# A helical minibinder against ribosomal protein bS20

The starting design is an 84-residue minibinder that lays its second and third helices against a largely helical, basic face of bS20, a small ribosomal subunit protein from Neorickettsia sennetsu. All structures and binding effects here are model predictions, and experiments might show otherwise.

Target sequence: MANTASAKKMVRKIKRRTLVNKMRMSRIRTFVRKVRKAIAVGPKSAAAEALRVAQPEIHRGVTKGVLHKNRAARIVSRLSGHIKKMA

Starting design: MKKLIKKVKKELQELVEEVKKFKNPDFYEDMKDIAQQFVDVVADNIKKSKGTMSDEELKKYILDRGSIIKSVMKDQLDELKEAQ

The predicted pose of the binder on its target:
């Protein structure tokens, strides 16, 4: 087993990484939520712009390892499909 | 129109309750917010369109918007299930 000081350092490192990843996911969730709200409110052009703004943030989540690329692609594809159905 | 909006809202609330079972407060709050946005936005747009849209046009608007929002919420629920 690691000594007590080494175990405490490991716990602090894991806690900081967990907070950073939570903040990154929260940012992505905020941008995706804005797209969903724009779909709810309309018009279609506003929803398309919101998705255009959200896509780089979603991609950054993949780059930072907090979001798997297949999940990111599915989120974008589903939002795009909903926007296409808007009048 | 209020009865139709209330009926659609009830359907959206059923999806909100399904999300609640996953004990994910952020997803739950997002789903609640979307359901409420439907109500607020539709009610506001109906007021603005009073005298310019027929009852049939207003019904179609409510149902079309409700259908899209229901699909968005169903996709959110599927995303939550996939993350399990």
């Amino acid at each position: 087993m690691a000594n007590t000081a080494s175990a405490k350092k490991m716990v602090r490192k894991i806690k900081r990484r967990t907070l950073v990843n939570k903040m990154r996911m929260s940012r992505i969730r905020t941008f995706v939520r804005k797209v969903r709200k724009a779909i709810a409110v309309g018009p279609k052009s506003a929803a398309a712009e919101a998705l255009r703004v959200a896509q780089p943030e979603i991609h950054r989540g993949v780059t930072k390892g907090v979001l798997h690329k297949n999940r990111a692609a599915r989120i974008v594809s589903r939002l795009s499909g909903h926007i296409k159905k808007m009048a | 129109m209020k009865k139709l909006i209330k009926k659609v809202k009830k359907e959206l609330q059923e999806l909100v309750e399904e999300v609640k079972k996953f004990k994910n407060p952020d997803f739950y709050e997002d789903m609640k917010d979307i359901a409420q946005q439907f109500v607020d936005v539709v009610a506001d747009n109906i007021k603005k369109s009073k005298g310019t849209m027929s009852d049939e046009e207003l019904k179609k608007y409510i149902l079309d918007r409700g259908s899209i929002i229901k699909s968005v919420m169903k996709d959110q629920l599927d995303e939550l299930k996939e993350a399990q």

On binder helix 2, Asp26, Asp30 and Asp33 face the target's Arg29, Arg33 and Lys37. On helix 3, Arg65 hydrogen-bonds to the backbone of target Ile39 and Ala40, while Ile69 and Val72 make nonpolar contacts nearby. Farther along, binder Gln76 and Glu79 meet target Arg36.

## Along helix 3

The first trial puts tyrosine in place of binder Glu82, and predicted binding is preserved. The glutamate forms salt bridges with target Arg74 and Arg78, whereas tyrosine finds no lasting partner. Other charges regroup and may compensate, with binder Asp75 taking up target Arg78. The starting sequence remains the working design.

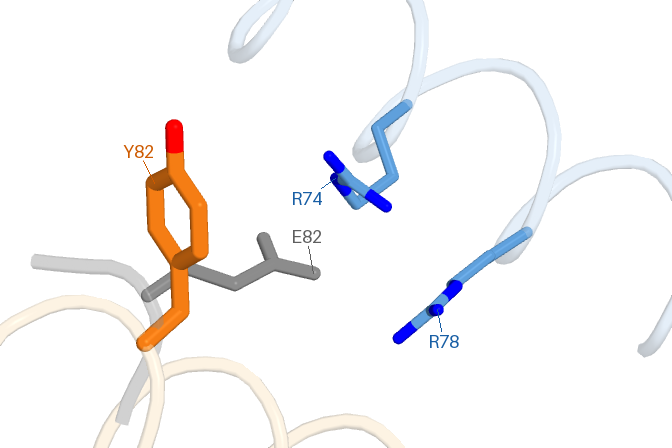
Tyrosine in place of Glu82 beside target Arg74 and Arg78, with the old side chain gray, the new one orange and target residues blue. Here and below, any dashes link polar atoms that lie close in one sampled model; the text counts only contacts that most of the models share.

The variant with alanine in place of binder Ile69 should bind about as well as the working design. Isoleucine rests against target Ile39 and Ala40, and the shorter alanine loses both contacts. Binder Ile34 shifts onto Ala40, perhaps covering the loss. The substitution is not kept.

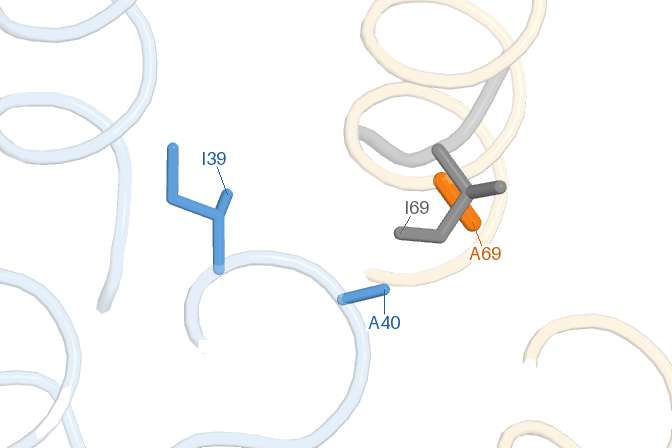
Alanine in place of Ile69, with target Ile39 and Ala40.

With phenylalanine in place of binder Gln76, the target is predicted to be engaged about as well as before. Both side chains lie against target Arg36, so there appears to be room for a ring, though two helix 2 contacts lapse. Glutamine stays.

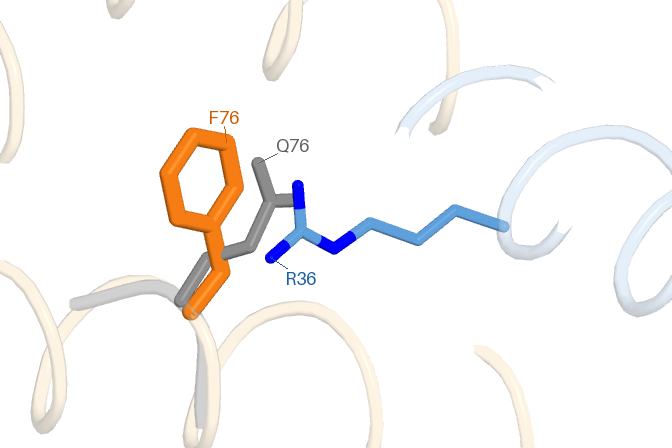
Phenylalanine in place of Gln76, with target Arg36.

## Around target Ile39 and Ala40

Leucine in place of binder Val41, together with methionine in place of Arg65, is computed to bind far more weakly than the working design. Originally the valine touches the target's own Val41, and the arginine donates hydrogen bonds to the target backbone. The variant has no reliable placement and is dropped. Methionine cannot make those bonds, a plausible cause, although this trial cannot separate the two substitutions.

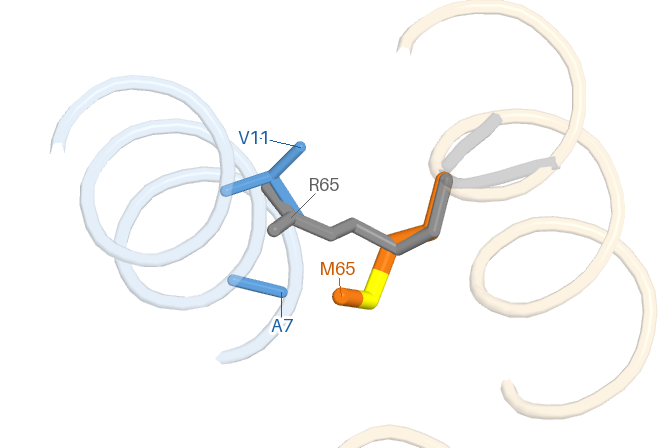
Methionine in place of Arg65, with the earlier binder superimposed and target Ala7 and Val11 drawn.

After glycine is put in place of binder Val72, modelled binding deteriorates sharply. Valine sits among target Arg36, Ile39 and His82, and without it no convincing complex emerges. Glycine offers no side chain and tends to destabilize helices, either of which could explain the loss. Valine is retained.

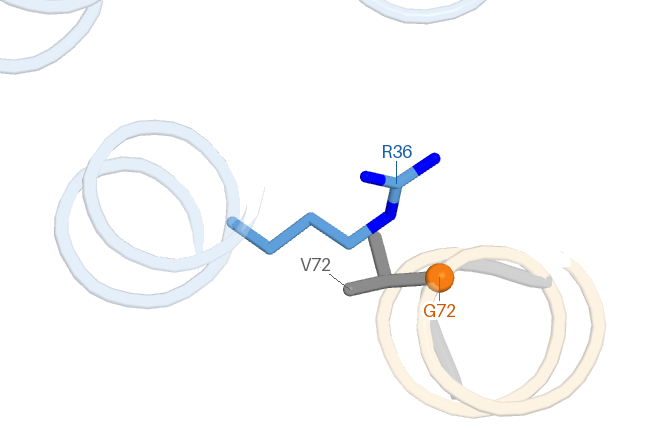
Glycine in place of Val72, with the earlier binder superimposed and target Arg36 drawn.

## The basic stretch from target Arg29 to Lys37

With histidine in place of binder Asp26 and glutamine in place of Asp33, the predicted hold on the target tightens slightly. Asp26 leans on target Arg29 and Asp33 pairs with target Lys37, yet neither replacement makes a steady contact in this model. The contacts do not explain the gain, and neither substitution can be credited alone. Both enter the working design.

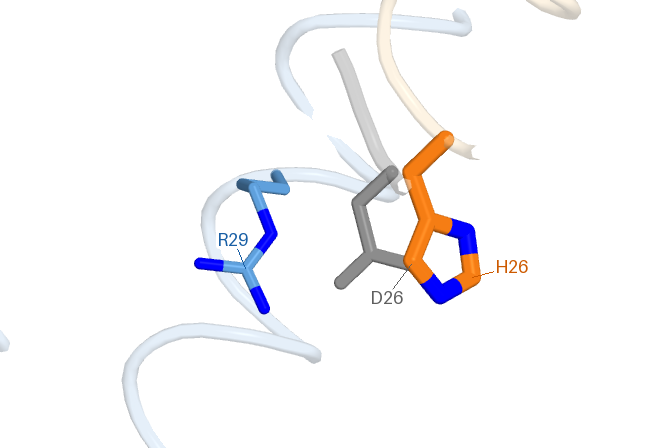
Histidine in place of Asp26, with target Arg29.

The next trial puts glutamine in place of binder Asp30 and asparagine in place of Gln76, and predicted binding is greatly diminished. The original residues lie against target Arg33 and Arg36, respectively, while the variant cannot be placed with confidence. Removing a negative charge near the arginines may matter, as may shortening position 76. Neither change is kept.

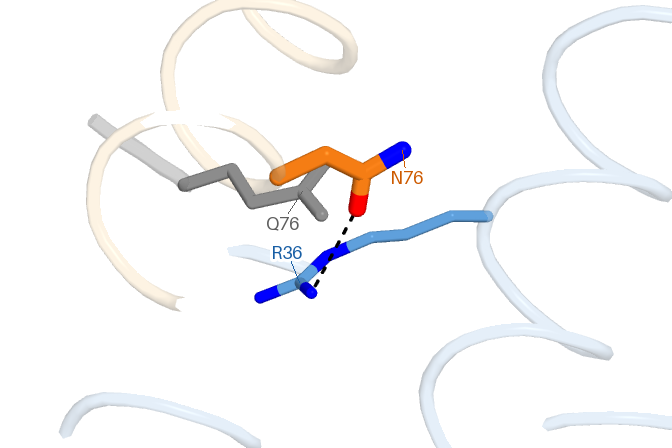
Asparagine in place of Gln76, with target Arg36.

The variant with glutamate in place of binder His26 is expected to bind about as well as the working design. Where histidine has no steady partner, glutamate forms a salt bridge with target Arg33, and binder Asp30 gains one with target Lys37. Some packing on target Arg36 and Ile39 is lost, however, and exposed ion pairs often add little because water competes for them. Histidine stays.

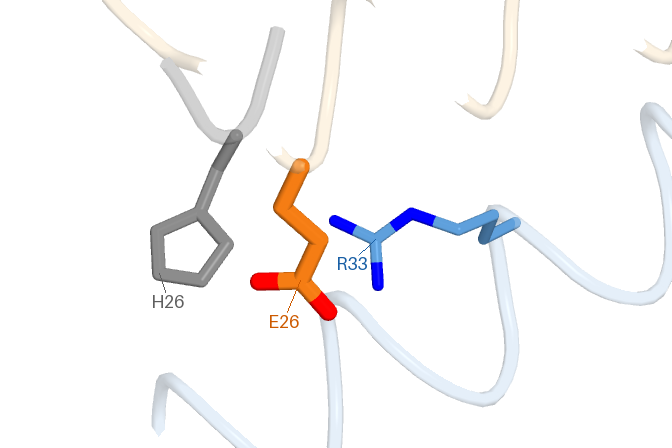
Glutamate in place of His26, with target Arg33.

## From target Arg36 to the end of its helix

With glutamate in place of binder Val41 and aspartate in place of Val72, the modelled target is engaged about as well as by the working design. Glutamate keeps the contact with target Val41. Aspartate gives up target Ile39 but still touches His82 and Arg36, adding a salt bridge to the latter. Set beside the glycine result, this suggests that position 72 needs a side chain, though not necessarily a nonpolar one. The pair is not adopted.

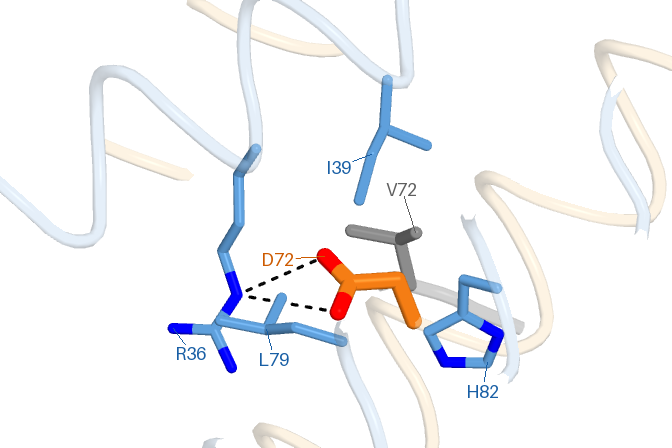
Aspartate in place of Val72, with target Arg36, Ile39, Leu79 and His82.

Leucine in place of binder Gln37 gives slightly stronger computed binding than the working design. Glutamine touches only target Lys37, whereas leucine also reaches target Ala40 and Val41. A branched hydrocarbon probably suits this small nonpolar patch better than an amide does. Leucine is carried forward.

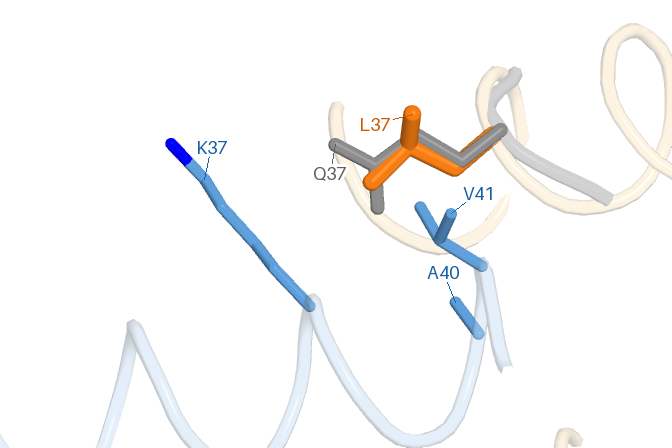
Leucine in place of Gln37, with target Lys37, Ala40 and Val41.

After isoleucine is put in place of binder Arg65, predicted binding deteriorates severely. In the working design, arginine hydrogen-bonds to the backbone of target Ile39, Ala40 and Val41, at a helix end where carbonyl groups typically lack partners. Isoleucine's side chain has no donor, and the variant finds no dependable position. Here the loss traces to position 65 alone, and arginine stays.

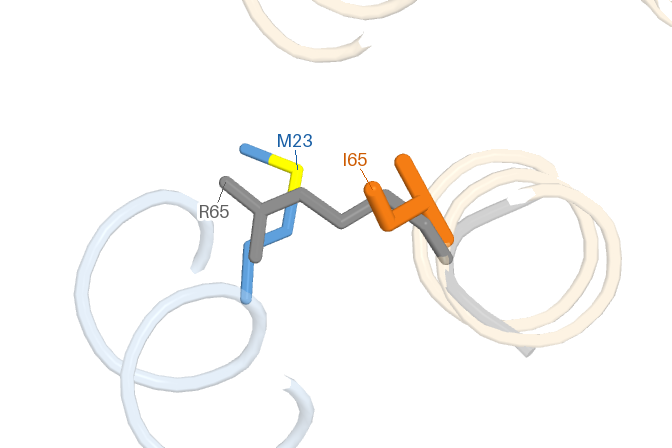
Isoleucine in place of Arg65, with the earlier binder superimposed and target Met23 drawn.

With valine in place of binder Gln33, the predicted hold is essentially unchanged. In the current working design the glutamine hydrogen-bonds to target Lys37, which valine only grazes. That bond may be dispensable, or new salt bridges from binder Glu79 to target Arg71, Arg74 and Arg78 may offset it. Glutamine is retained.

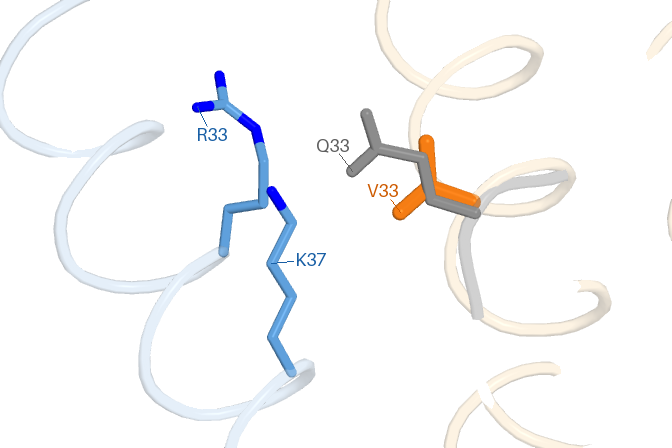
Valine in place of Gln33, with target Arg33 and Lys37.

## Where helix 3 spans the target helices

Another trial puts leucine in place of binder Met1 and arginine in place of Ile68, and computed binding is diminished. Position 1 makes no steady target contact in either form. Ile68 rests on target Lys85 and Met86, but arginine turns to target Ile39, touching it and bonding to its backbone. Lost nonpolar packing and added positive charge against a basic target are plausible costs, though position 68 is not tested alone. Both substitutions are discarded.

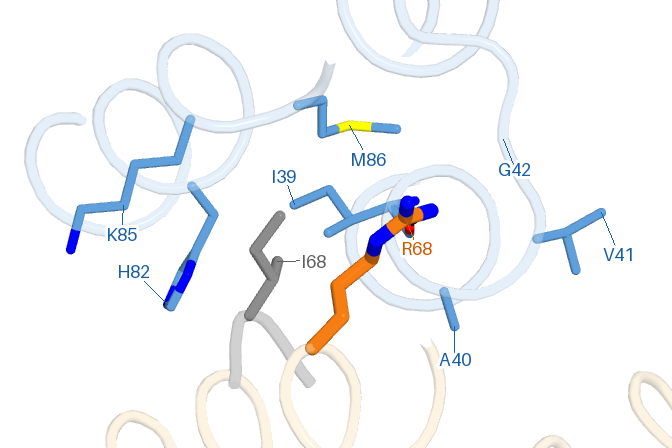
Arginine in place of Ile68, with target Ile39 through Gly42, His82, Lys85 and Met86.

The variant with phenylalanine in place of binder Arg65 is expected to bind far less tightly than the working design. The ring cannot reproduce arginine's hydrogen bonds to the backbone of target Ile39, Ala40 and Val41, and the binder's placement becomes uncertain. Bulk alone seems no substitute for those bonds, and arginine remains.

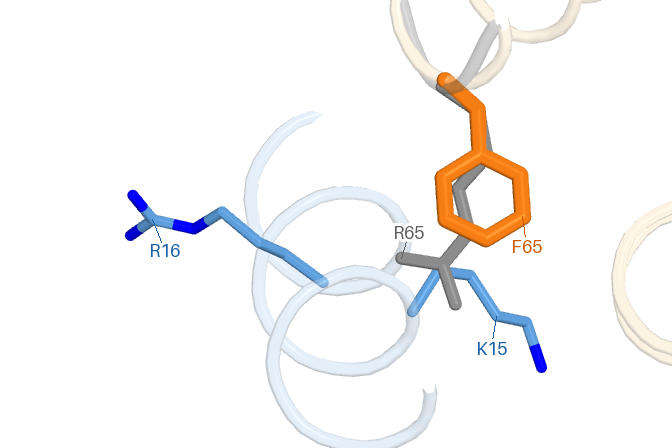
Phenylalanine in place of Arg65, with the earlier binder superimposed and target Lys15 and Arg16 drawn.

After methionine is put in place of binder Gln76, predicted binding improves. Both residues lie against target Arg36, and binder Glu82 gains a salt bridge with target Arg78. A flexible nonpolar chain may follow the hydrocarbon stem of Arg36 better than an amide or the rigid ring tried earlier, although the contacts alone do not establish this. Methionine is adopted.

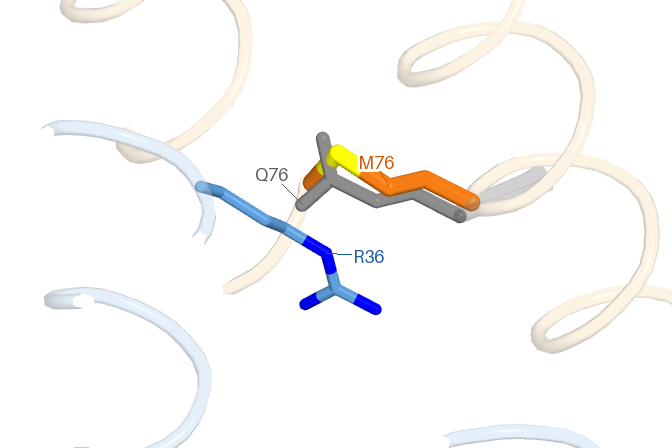
Methionine in place of Gln76, with target Arg36.

## The interface as a whole

The best design overall carries His26, Gln33, Leu37 and Met76. It is predicted to bind far better than the starting design, and its interface is modelled with moderate confidence.

Final design: MKKLIKKVKKELQELVEEVKKFKNPHFYEDMKQIAQLFVDVVADNIKKSKGTMSDEELKKYILDRGSIIKSVMKDMLDELKEAQ

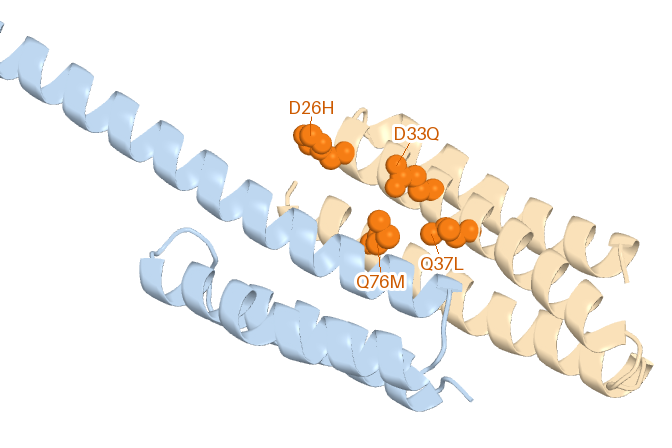
The whole final complex, with the target pale blue, the binder pale orange and side chains that differ from the start as orange spheres.

The predictions favor a binder that keeps arginine at position 65, donating hydrogen bonds to the end of the target helix, and fills position 72 with a side chain that reaches target Arg36 and His82. Valine serves there, and aspartate is tolerated alongside binder Glu41. Around these anchors they favor nonpolar contacts: leucine at 37 against target Ala40 and Val41, methionine at 76 along target Arg36, and probably isoleucine at 68.

Binder positions 26, 33, 69 and 82 appear more forgiving, and extra salt bridges bring no dependable predicted gain despite the target's positive charge. The predictions argue most clearly against nonpolar replacements at 65 and glycine at 72. Arginine at 68, glutamine at 30 and asparagine at 76 also warrant caution, although the evidence against each comes only from paired substitutions.